Side-chain swaps in a minibinder designed against a bacterial glutaredoxin

A loop tyrosine, just ahead of a Cys-Pro-Phe-Cys motif, marked the binding site on this bacterial glutaredoxin. The starting design was a helical minibinder of 64 residues. Every structure and binding outcome described here came from computation, not from experiment.

Target sequence: MKPVKMYCTSYCPFCSMASRLLNSKGIDYEEINLDGKPEEKAELIQKTGHMTVPQIFIGNEFIGGYQELAALDASGQLDNKLNN

Starting design: SPELLREHLAAIDRIASHVRRNDPGNRFLLDAVEKNIRAARQAPDLTRADVEQQRAFAEMVINQ

In silico complex, binder last:
Amino acid sequence: MKPVKMYCTSYCPFCSMASRLLNSKGIDYEEINLDGKPEEKAELIQKTGHMTVPQIFIGNEFIGGYQELAALDASGQLDNKLNN
Amino acid sequence: SPELLREHLAAIDRIASHVRRNDPGNRFLLDAVEKNIRAARQAPDLTRADVEQQRAFAEMVINQ
């Protein structure tokens, strides 16, 4: 199963939603907290083009945020992303 | 910034009011609201982007 990473902050409500979804599916993930790290947050935004957290990666592929993760789960494609 | 904090908390309050009225058994959202309030009051680097994201989350919850 490919590694999952989620960049987040402690005051991000969509991060709570993404965490709940991943946990409900039994998916382990590395949480990378950006509180107090504005340069790292800016660098991530520059890399992905997304202005907000969560920012979720499966392996080296950028998935997007909560809405994109939820769409993959709802379409039944999340397990395929994790294993292929 | 006290202004950003007030705006952030106002967005959270909209979520809390909506959930309590329309989905009062939703422990997950109510717990998330409590967590976000605590975190926001302890986040000295709260930004405009953070406030806008909280507003977007409120819109998602209210408009579901």
């Amino acid at each position: 199963m490919k590694p999952v990473k989620m960049y987040c902050t402690s005051y991000c409500p969509f991060c709570s939603m993404a965490s709940r979804l991943l946990n409900s599916k039994g998916i382990d993930y590395e949480e990378i907290n950006l509180d107090g790290k504005p340069e790292e947050k800016a660098e991530l935004i520059q890399k992905t083009g997304h202005m907000t957290v969560p920012q979720i990666f499966i392996g080296n592929e950028f998935i997007g945020g909560y809405q994109e993760l939820a769409a993959l789960d709802a379409s039944g494609q999340l397990d395929n992303k994790l294993n292929n | 910034s006290p202004e950003l904090l007030r705006e952030h908390l106002a967005a959270i309050d909209r979520i809390a009011s909506h959930v309590r009225r329309n989905d009062p058994g939703n422990r997950f959202l109510l717990d998330a609201v409590e967590k976000n309030i605590r975190a926001a009051r302890q986040a000295p680097d709260l930004t405009r982007a953070d406030v806008e994201q909280q507003r977007a989350f409120a819109e998602m919850v209210i408009n579901q």

That tyrosine, target Y11, lay against binder A39, A43, L46 and D50. Beside it, target P13, F14 and M17 formed a hydrophobic patch on a helix, covered by binder F28, Q53, Q54, F57 and M60. Binder Q53 also hydrogen-bonded to the backbone of target V53, and binder D50 formed a salt bridge with target K41.

Trial 1 evaluated Q53Y, and the computed verdict was detrimental. The glutamine, in binder helix 3, had rested against target F14 and T52 while hydrogen-bonding to the V53 backbone. The tyrosine variant could not be placed reliably on the target. A rigid aromatic ring probably could not reproduce the backbone contact made by the slimmer amide.

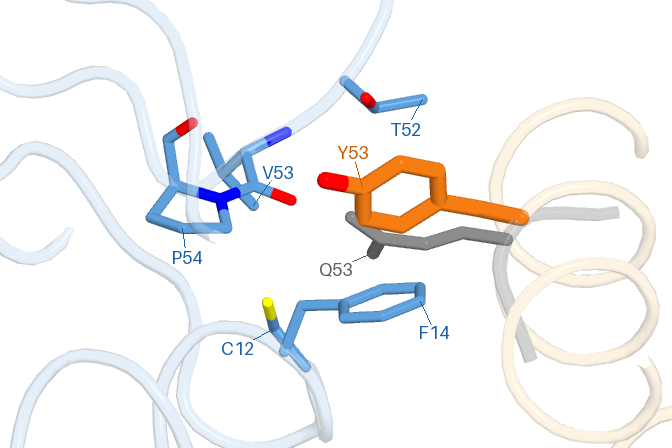
Q53Y overlaid on the earlier pose near target F14, T52 and V53, with the old side chain gray, the new one orange and target residues blue. Only one of the repeated predictions is pictured each time, with dashes for its possible hydrogen bonds; the text counts only contacts that most of the models share.

In trial 2, the A39H variant was predicted to perform worse against the target than the starting design. The alanine, in binder helix 2, had set its methyl group against target S10 and Y11. With histidine there, the binding mode became uncertain, which suggested too little room for a ring beside this loop.

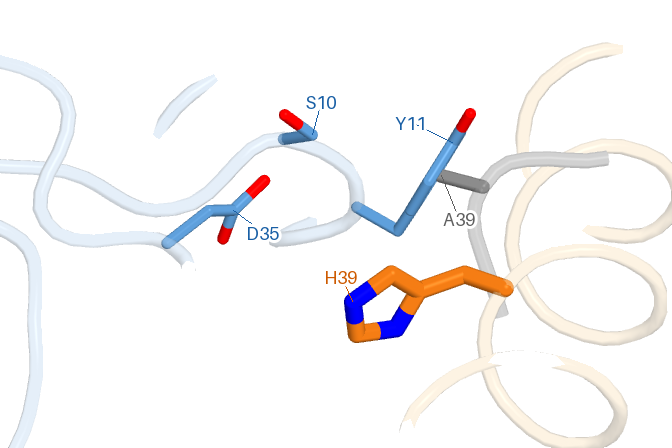
A39H beside target S10, Y11 and D35.

After M60Y in trial 3, the modelled interface was plausibly about as stable as before. The methionine in helix 3 had lain against target F14, whereas the tyrosine only grazed target M17 and Y66. The methionine's contact therefore seemed either minor or replaceable. The swap was not kept.

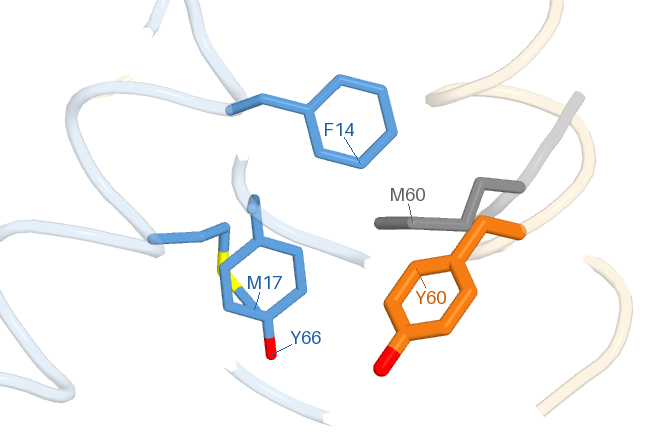
M60Y with target F14, M17 and Y66.

Trial 4, F57I, gave a worse predicted binder. From helix 3, the phenylalanine had spanned target P13, F14 and M17, and no dependable pose emerged with isoleucine. Isoleucine is also hydrophobic, but its shorter, branched side chain probably could not cover the patch as a flat ring did.

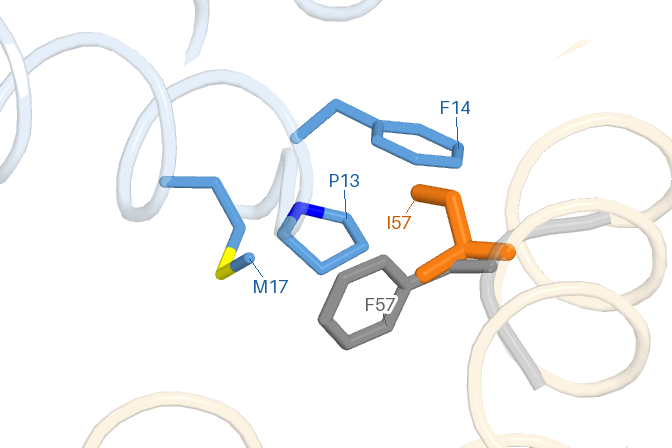
F57I overlaid on the earlier pose, with target P13, F14 and M17.

Trial 5 combined Q53E and M60R, a variant expected to come out behind the starting design if tested. Both original residues had touched target F14, and the variant's placement was unresolved. Glutamate lacks the hydrogen-bond donor of glutamine and may have suited the target V53 backbone poorly, although its effect could not be separated from the arginine's.

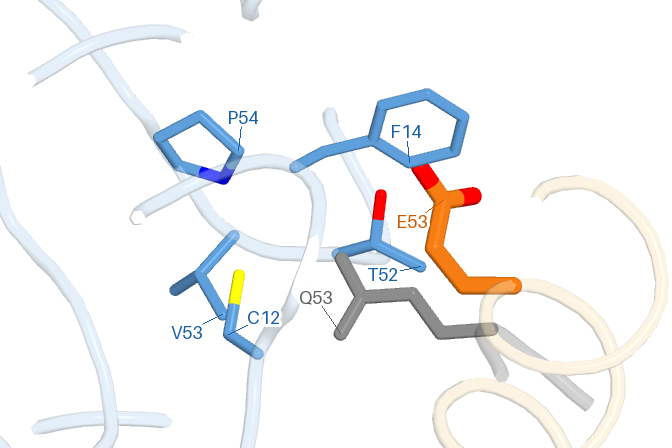
Q53E near target F14, T52 and V53.

With A39G engineered into the binder in trial 6, the target was predicted to find it a far tighter partner. Glycine only brushed target S10 and Y11, but contacts appeared elsewhere. Binder H8 and N36 hydrogen-bonded to the backbones of target Y11 and S10, respectively, and binder Q53 reached target P13. Removing the methyl group apparently let the loop settle better against the binder, outweighing the usual cost of glycine in a helix. This became the best design so far.

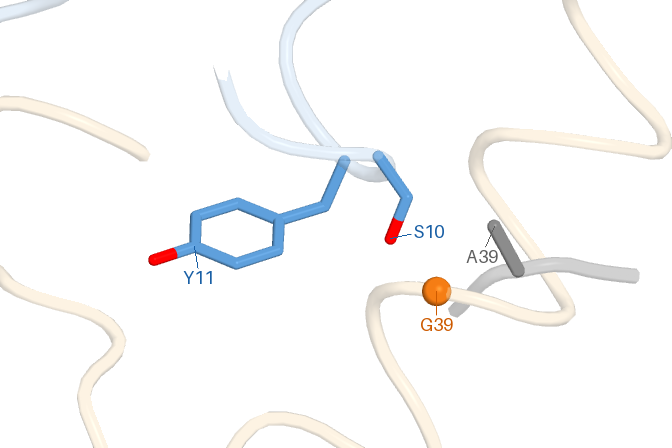
A39G beside target S10 and Y11.

Trial 7 assessed H8M on that design, and the predicted effect was beneficial. The histidine in helix 1 had hydrogen-bonded to the backbone of target Y11, while the methionine made only glancing contact with that residue. The contacts did not explain the gain. H8M joined A39G in the best design so far.

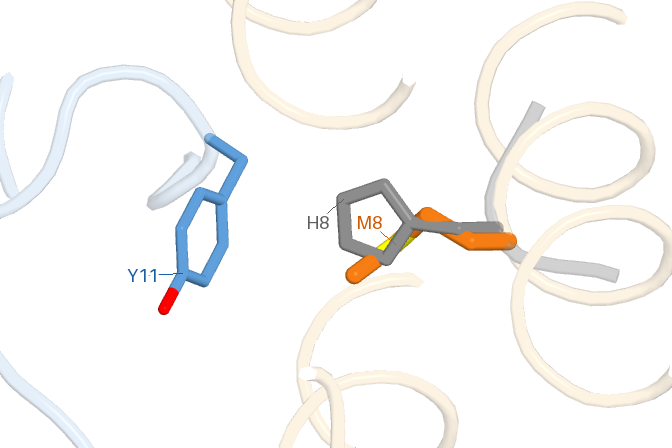
H8M next to target Y11.

In trial 8, the variant carrying L46H and F57L was computed to perform far worse than the best design so far. The histidine, in a binder loop, still met target Y11, but the new leucine traded target P13, F14 and M17 for C12. The pose shifted: binder I12 and L29 gained contacts, while binder K35 and N36 lost theirs with target S10, and binder A43 left Y11. Loss of the aromatic anchor was a plausible cause, though neither swap was tried alone.

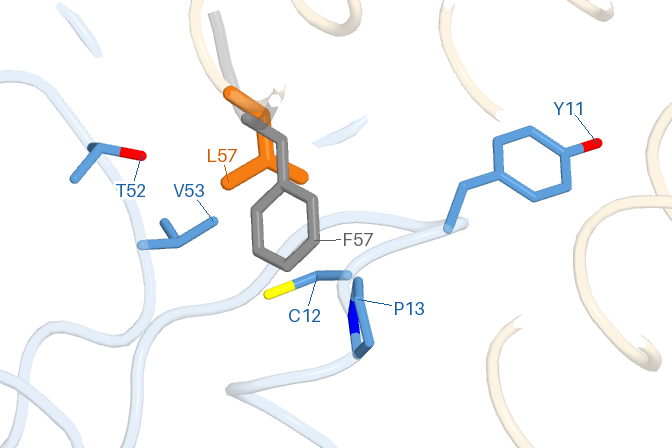
F57L with the old binder overlaid on the new pose, near target Y11, C12 and P13.

The modelled interface after D45R, in trial 9, was plausibly far less stable. This loop aspartate had hydrogen-bonded to target Y11 and formed a salt bridge with target K41. Arginine found no lasting contact with the target, and the reversed charge probably turned attraction to the lysine into repulsion.

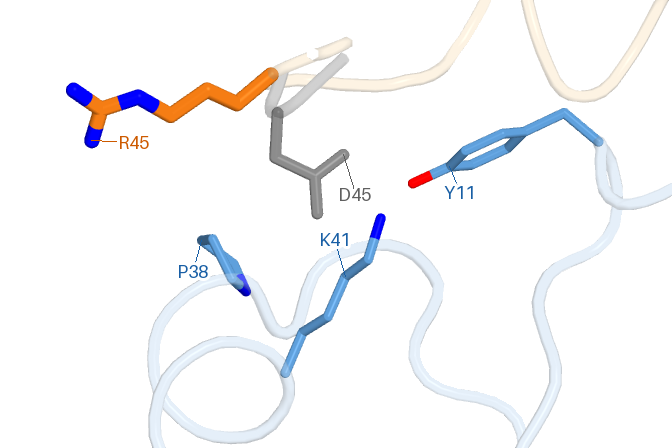
D45R with target Y11, P38 and K41.

Trial 10, F28D, yielded a binder predicted to be worse. The ring in helix 2 had lain across target S16, M17 and R20, whereas the aspartate scarcely reached R20. Neither its complementary charge nor new contacts from binder M8 and M60 appeared to make up for the lost packing.

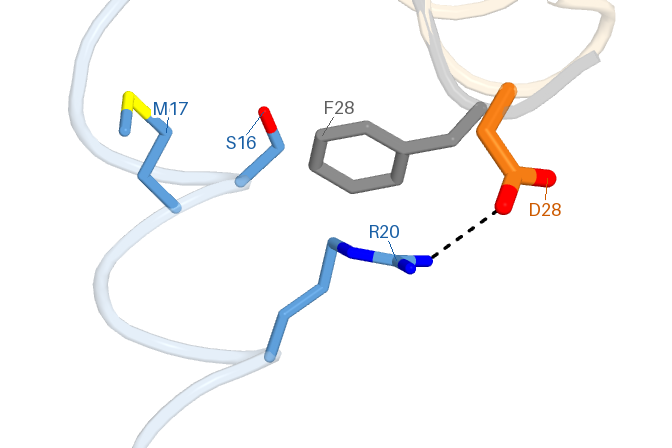
F28D facing target S16, M17 and R20.

Trial 11 paired A49E with Q53R, and the variant was expected to fall far behind the best design so far if tested. Binder A49, in helix 3, had only skimmed target M51 and T52, while binder Q53 had hydrogen-bonded to target T52 and the V53 backbone. No convincing complex was obtained. The long, charged arginine may have fitted that site badly, but the glutamate could also have contributed.

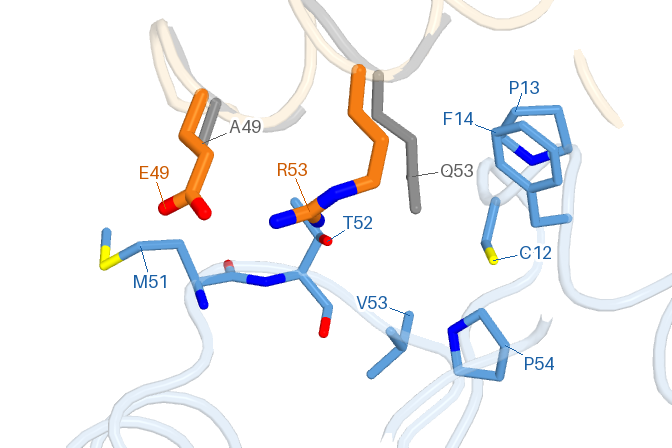
Q53R and A49E overlaid on the earlier pose, with target F14, M51, T52 and V53.

With N36V and L46M built in for trial 12, the binder was predicted to be a far looser partner. Both new side chains still met target Y11. Valine, however, could not make the asparagine's hydrogen bond from helix 2 to the target S10 backbone, and binder K35 also lost contact with S10. A weakened hold on this loop was a likely reason, with the share due to each swap unknown.

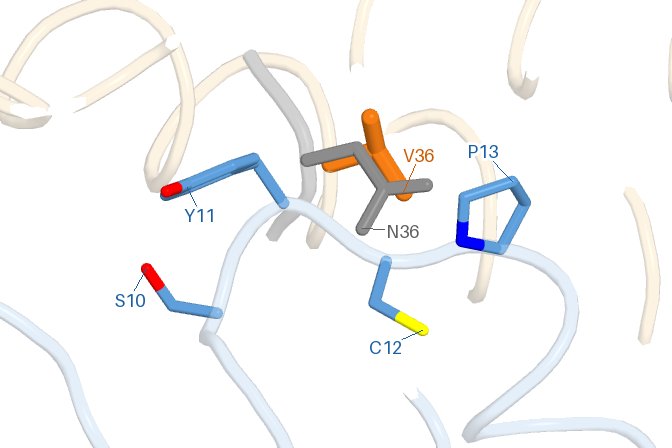
N36V beside target S10, Y11 and P13.

Trial 13 evaluated A49H together with D50T, and the computed verdict was strongly detrimental. The aspartate in helix 3 had formed a salt bridge with target K41, which neutral threonine could not replace, and the histidine added bulk near target M51 and T52. Either might have explained why the variant had no well-defined pose.

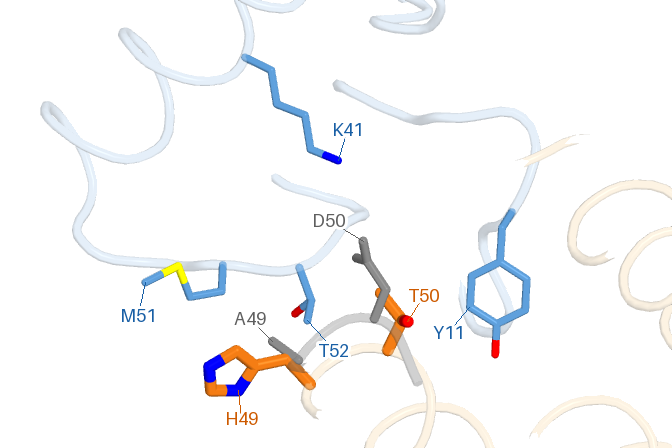
D50T and A49H with target Y11, K41, M51 and T52.

In trial 14, the N36M variant was predicted to perform worse than the best design so far. Methionine lay against target Y11 and P13 but gave up the hydrogen bond to the S10 backbone. Like the earlier valine variant, it suggested that nonpolar contact was a poor substitute for a well-placed amide here.

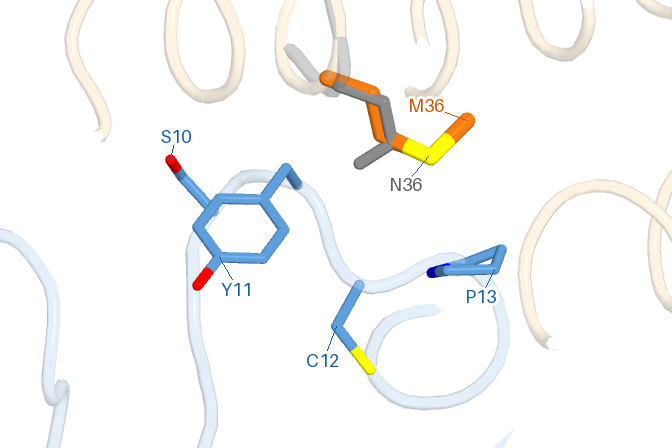
N36M beside target S10, Y11 and P13.

After F28S in trial 15, the computed interface was plausibly less stable. Serine left target S16 and M17 and retained only a faint contact with R20, although binder M8, D45 and M60 picked up contacts elsewhere. Because a neutral side chain had now fared as the aspartate did, loss of the ring seemed a better explanation than charge.

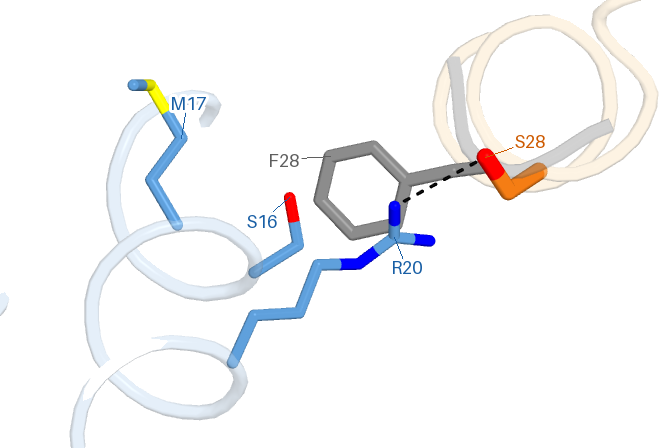
F28S facing target S16, M17 and R20.

Trial 16, F28E with F57R, gave a far worse predicted binder. The two rings had together covered the target helix from P13 to R20, both touching M17, and the variant could not be positioned with any certainty. Charged groups were presumably ill suited to this largely nonpolar surface, where burial would strip them of water.

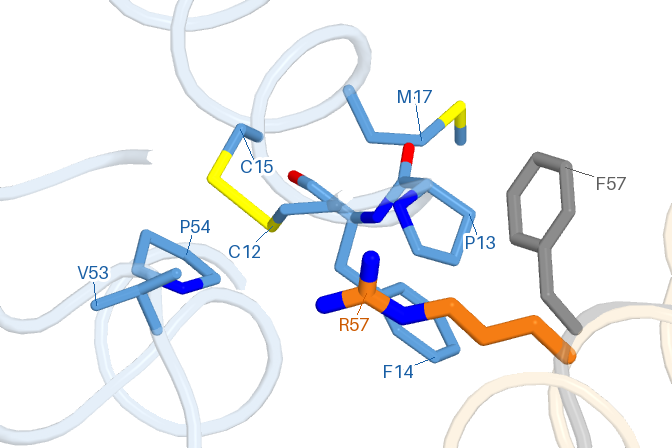
F57R overlaid on the earlier pose, with target P13, F14 and M17.

Trial 17 combined A32M and M60E, a variant expected to come out ahead of the best design so far if tested. The alanine in helix 2 had hardly reached target S16, whereas methionine lay against P13, S16 and M17. The glutamate kept the contact with target F14, and binder Q53 lost its contact with P13. Fuller coverage of the hydrophobic patch was a plausible reason, but neither swap was isolated. Both were carried forward.

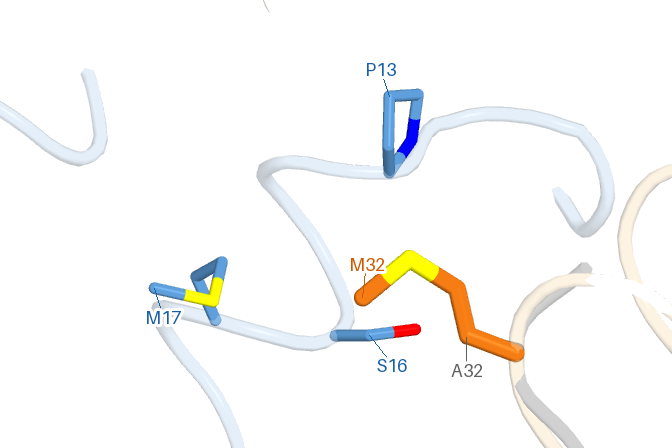
A32M with target P13, S16 and M17.

With A40I and D50L introduced in trial 18, the target was predicted to find the binder a far looser partner. Binder A40, in helix 2, had sat at the edge of target Y11, and binder D50 had touched that ring while pairing with target K41. The variant had no trustworthy pose. Crowding at the tyrosine, loss of the salt bridge, or both could have been responsible.

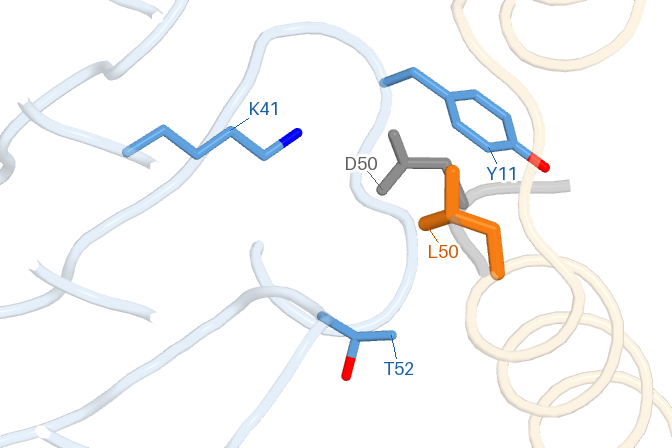
D50L near target Y11, K41 and T52.

Trial 19 assessed G39L with Q53T, and the predicted effect was strongly detrimental. The bound arrangement was again uncertain. Leucine put bulk beside target S10 and Y11, where even alanine had done worse than glycine, and threonine was probably too short to keep the glutamine's hydrogen bonds to target T52 and V53. The two effects could not be separated.

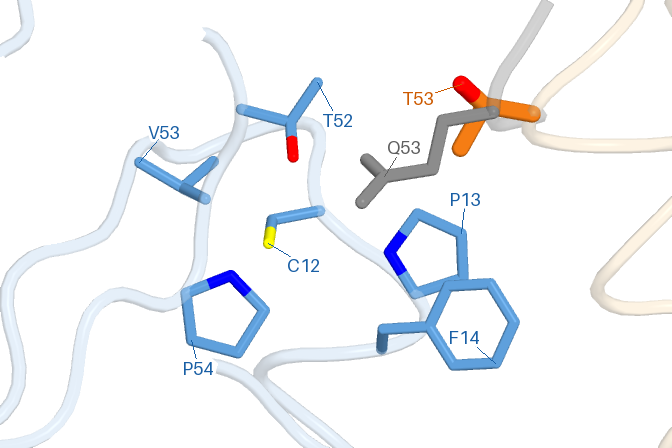
Q53T near target F14, T52 and V53.

The best design overall came from trial 17 and carried H8M, A32M, A39G and M60E. It was predicted to bind far better than the starting design, and its interface was modelled with confidence.

Final design: SPELLREMLAAIDRIASHVRRNDPGNRFLLDMVEKNIRGARQAPDLTRADVEQQRAFAEEVINQ

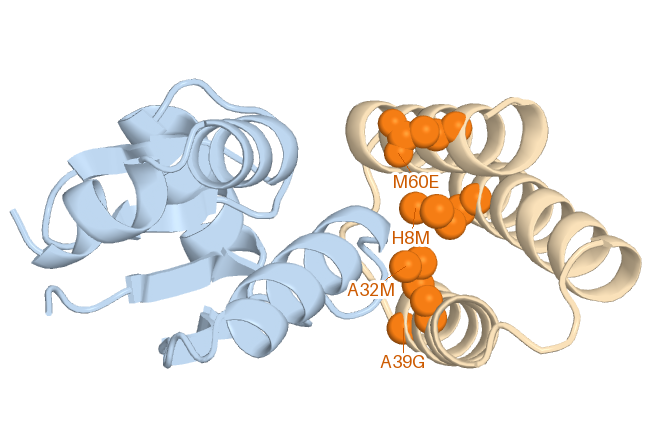
The final complex, with the target pale blue, the binder pale orange and the side chains that differ from the start as orange spheres.

At the target's S10 and Y11 loop, the predictions favored a close fit supported by backbone hydrogen bonds. Glycine was preferred at binder position 39 and asparagine at 36, with binder A43 and L46 resting on the tyrosine. Methionine was preferred to histidine at position 8, for unclear reasons. Over the target helix bearing P13, F14 and M17, the predictions favored broad hydrophobic cover from phenylalanines at binder positions 28 and 57. Methionine at 32 extended that cover, although its benefit was seen only together with glutamate at 60, a comparatively tolerant position.

Around this core, the predictions favored glutamine at binder position 53, directed at target T52 and the V53 backbone, and aspartates at 45 and 50 near target K41. The evidence for D50 came only from paired swaps, and the D45 salt bridge was seen in an intermediate design. The changes to avoid, on these predictions, were bulk at 39, smaller or charged replacements for either phenylalanine, loss of the amides at 36 and 53, and a positive charge facing target K41.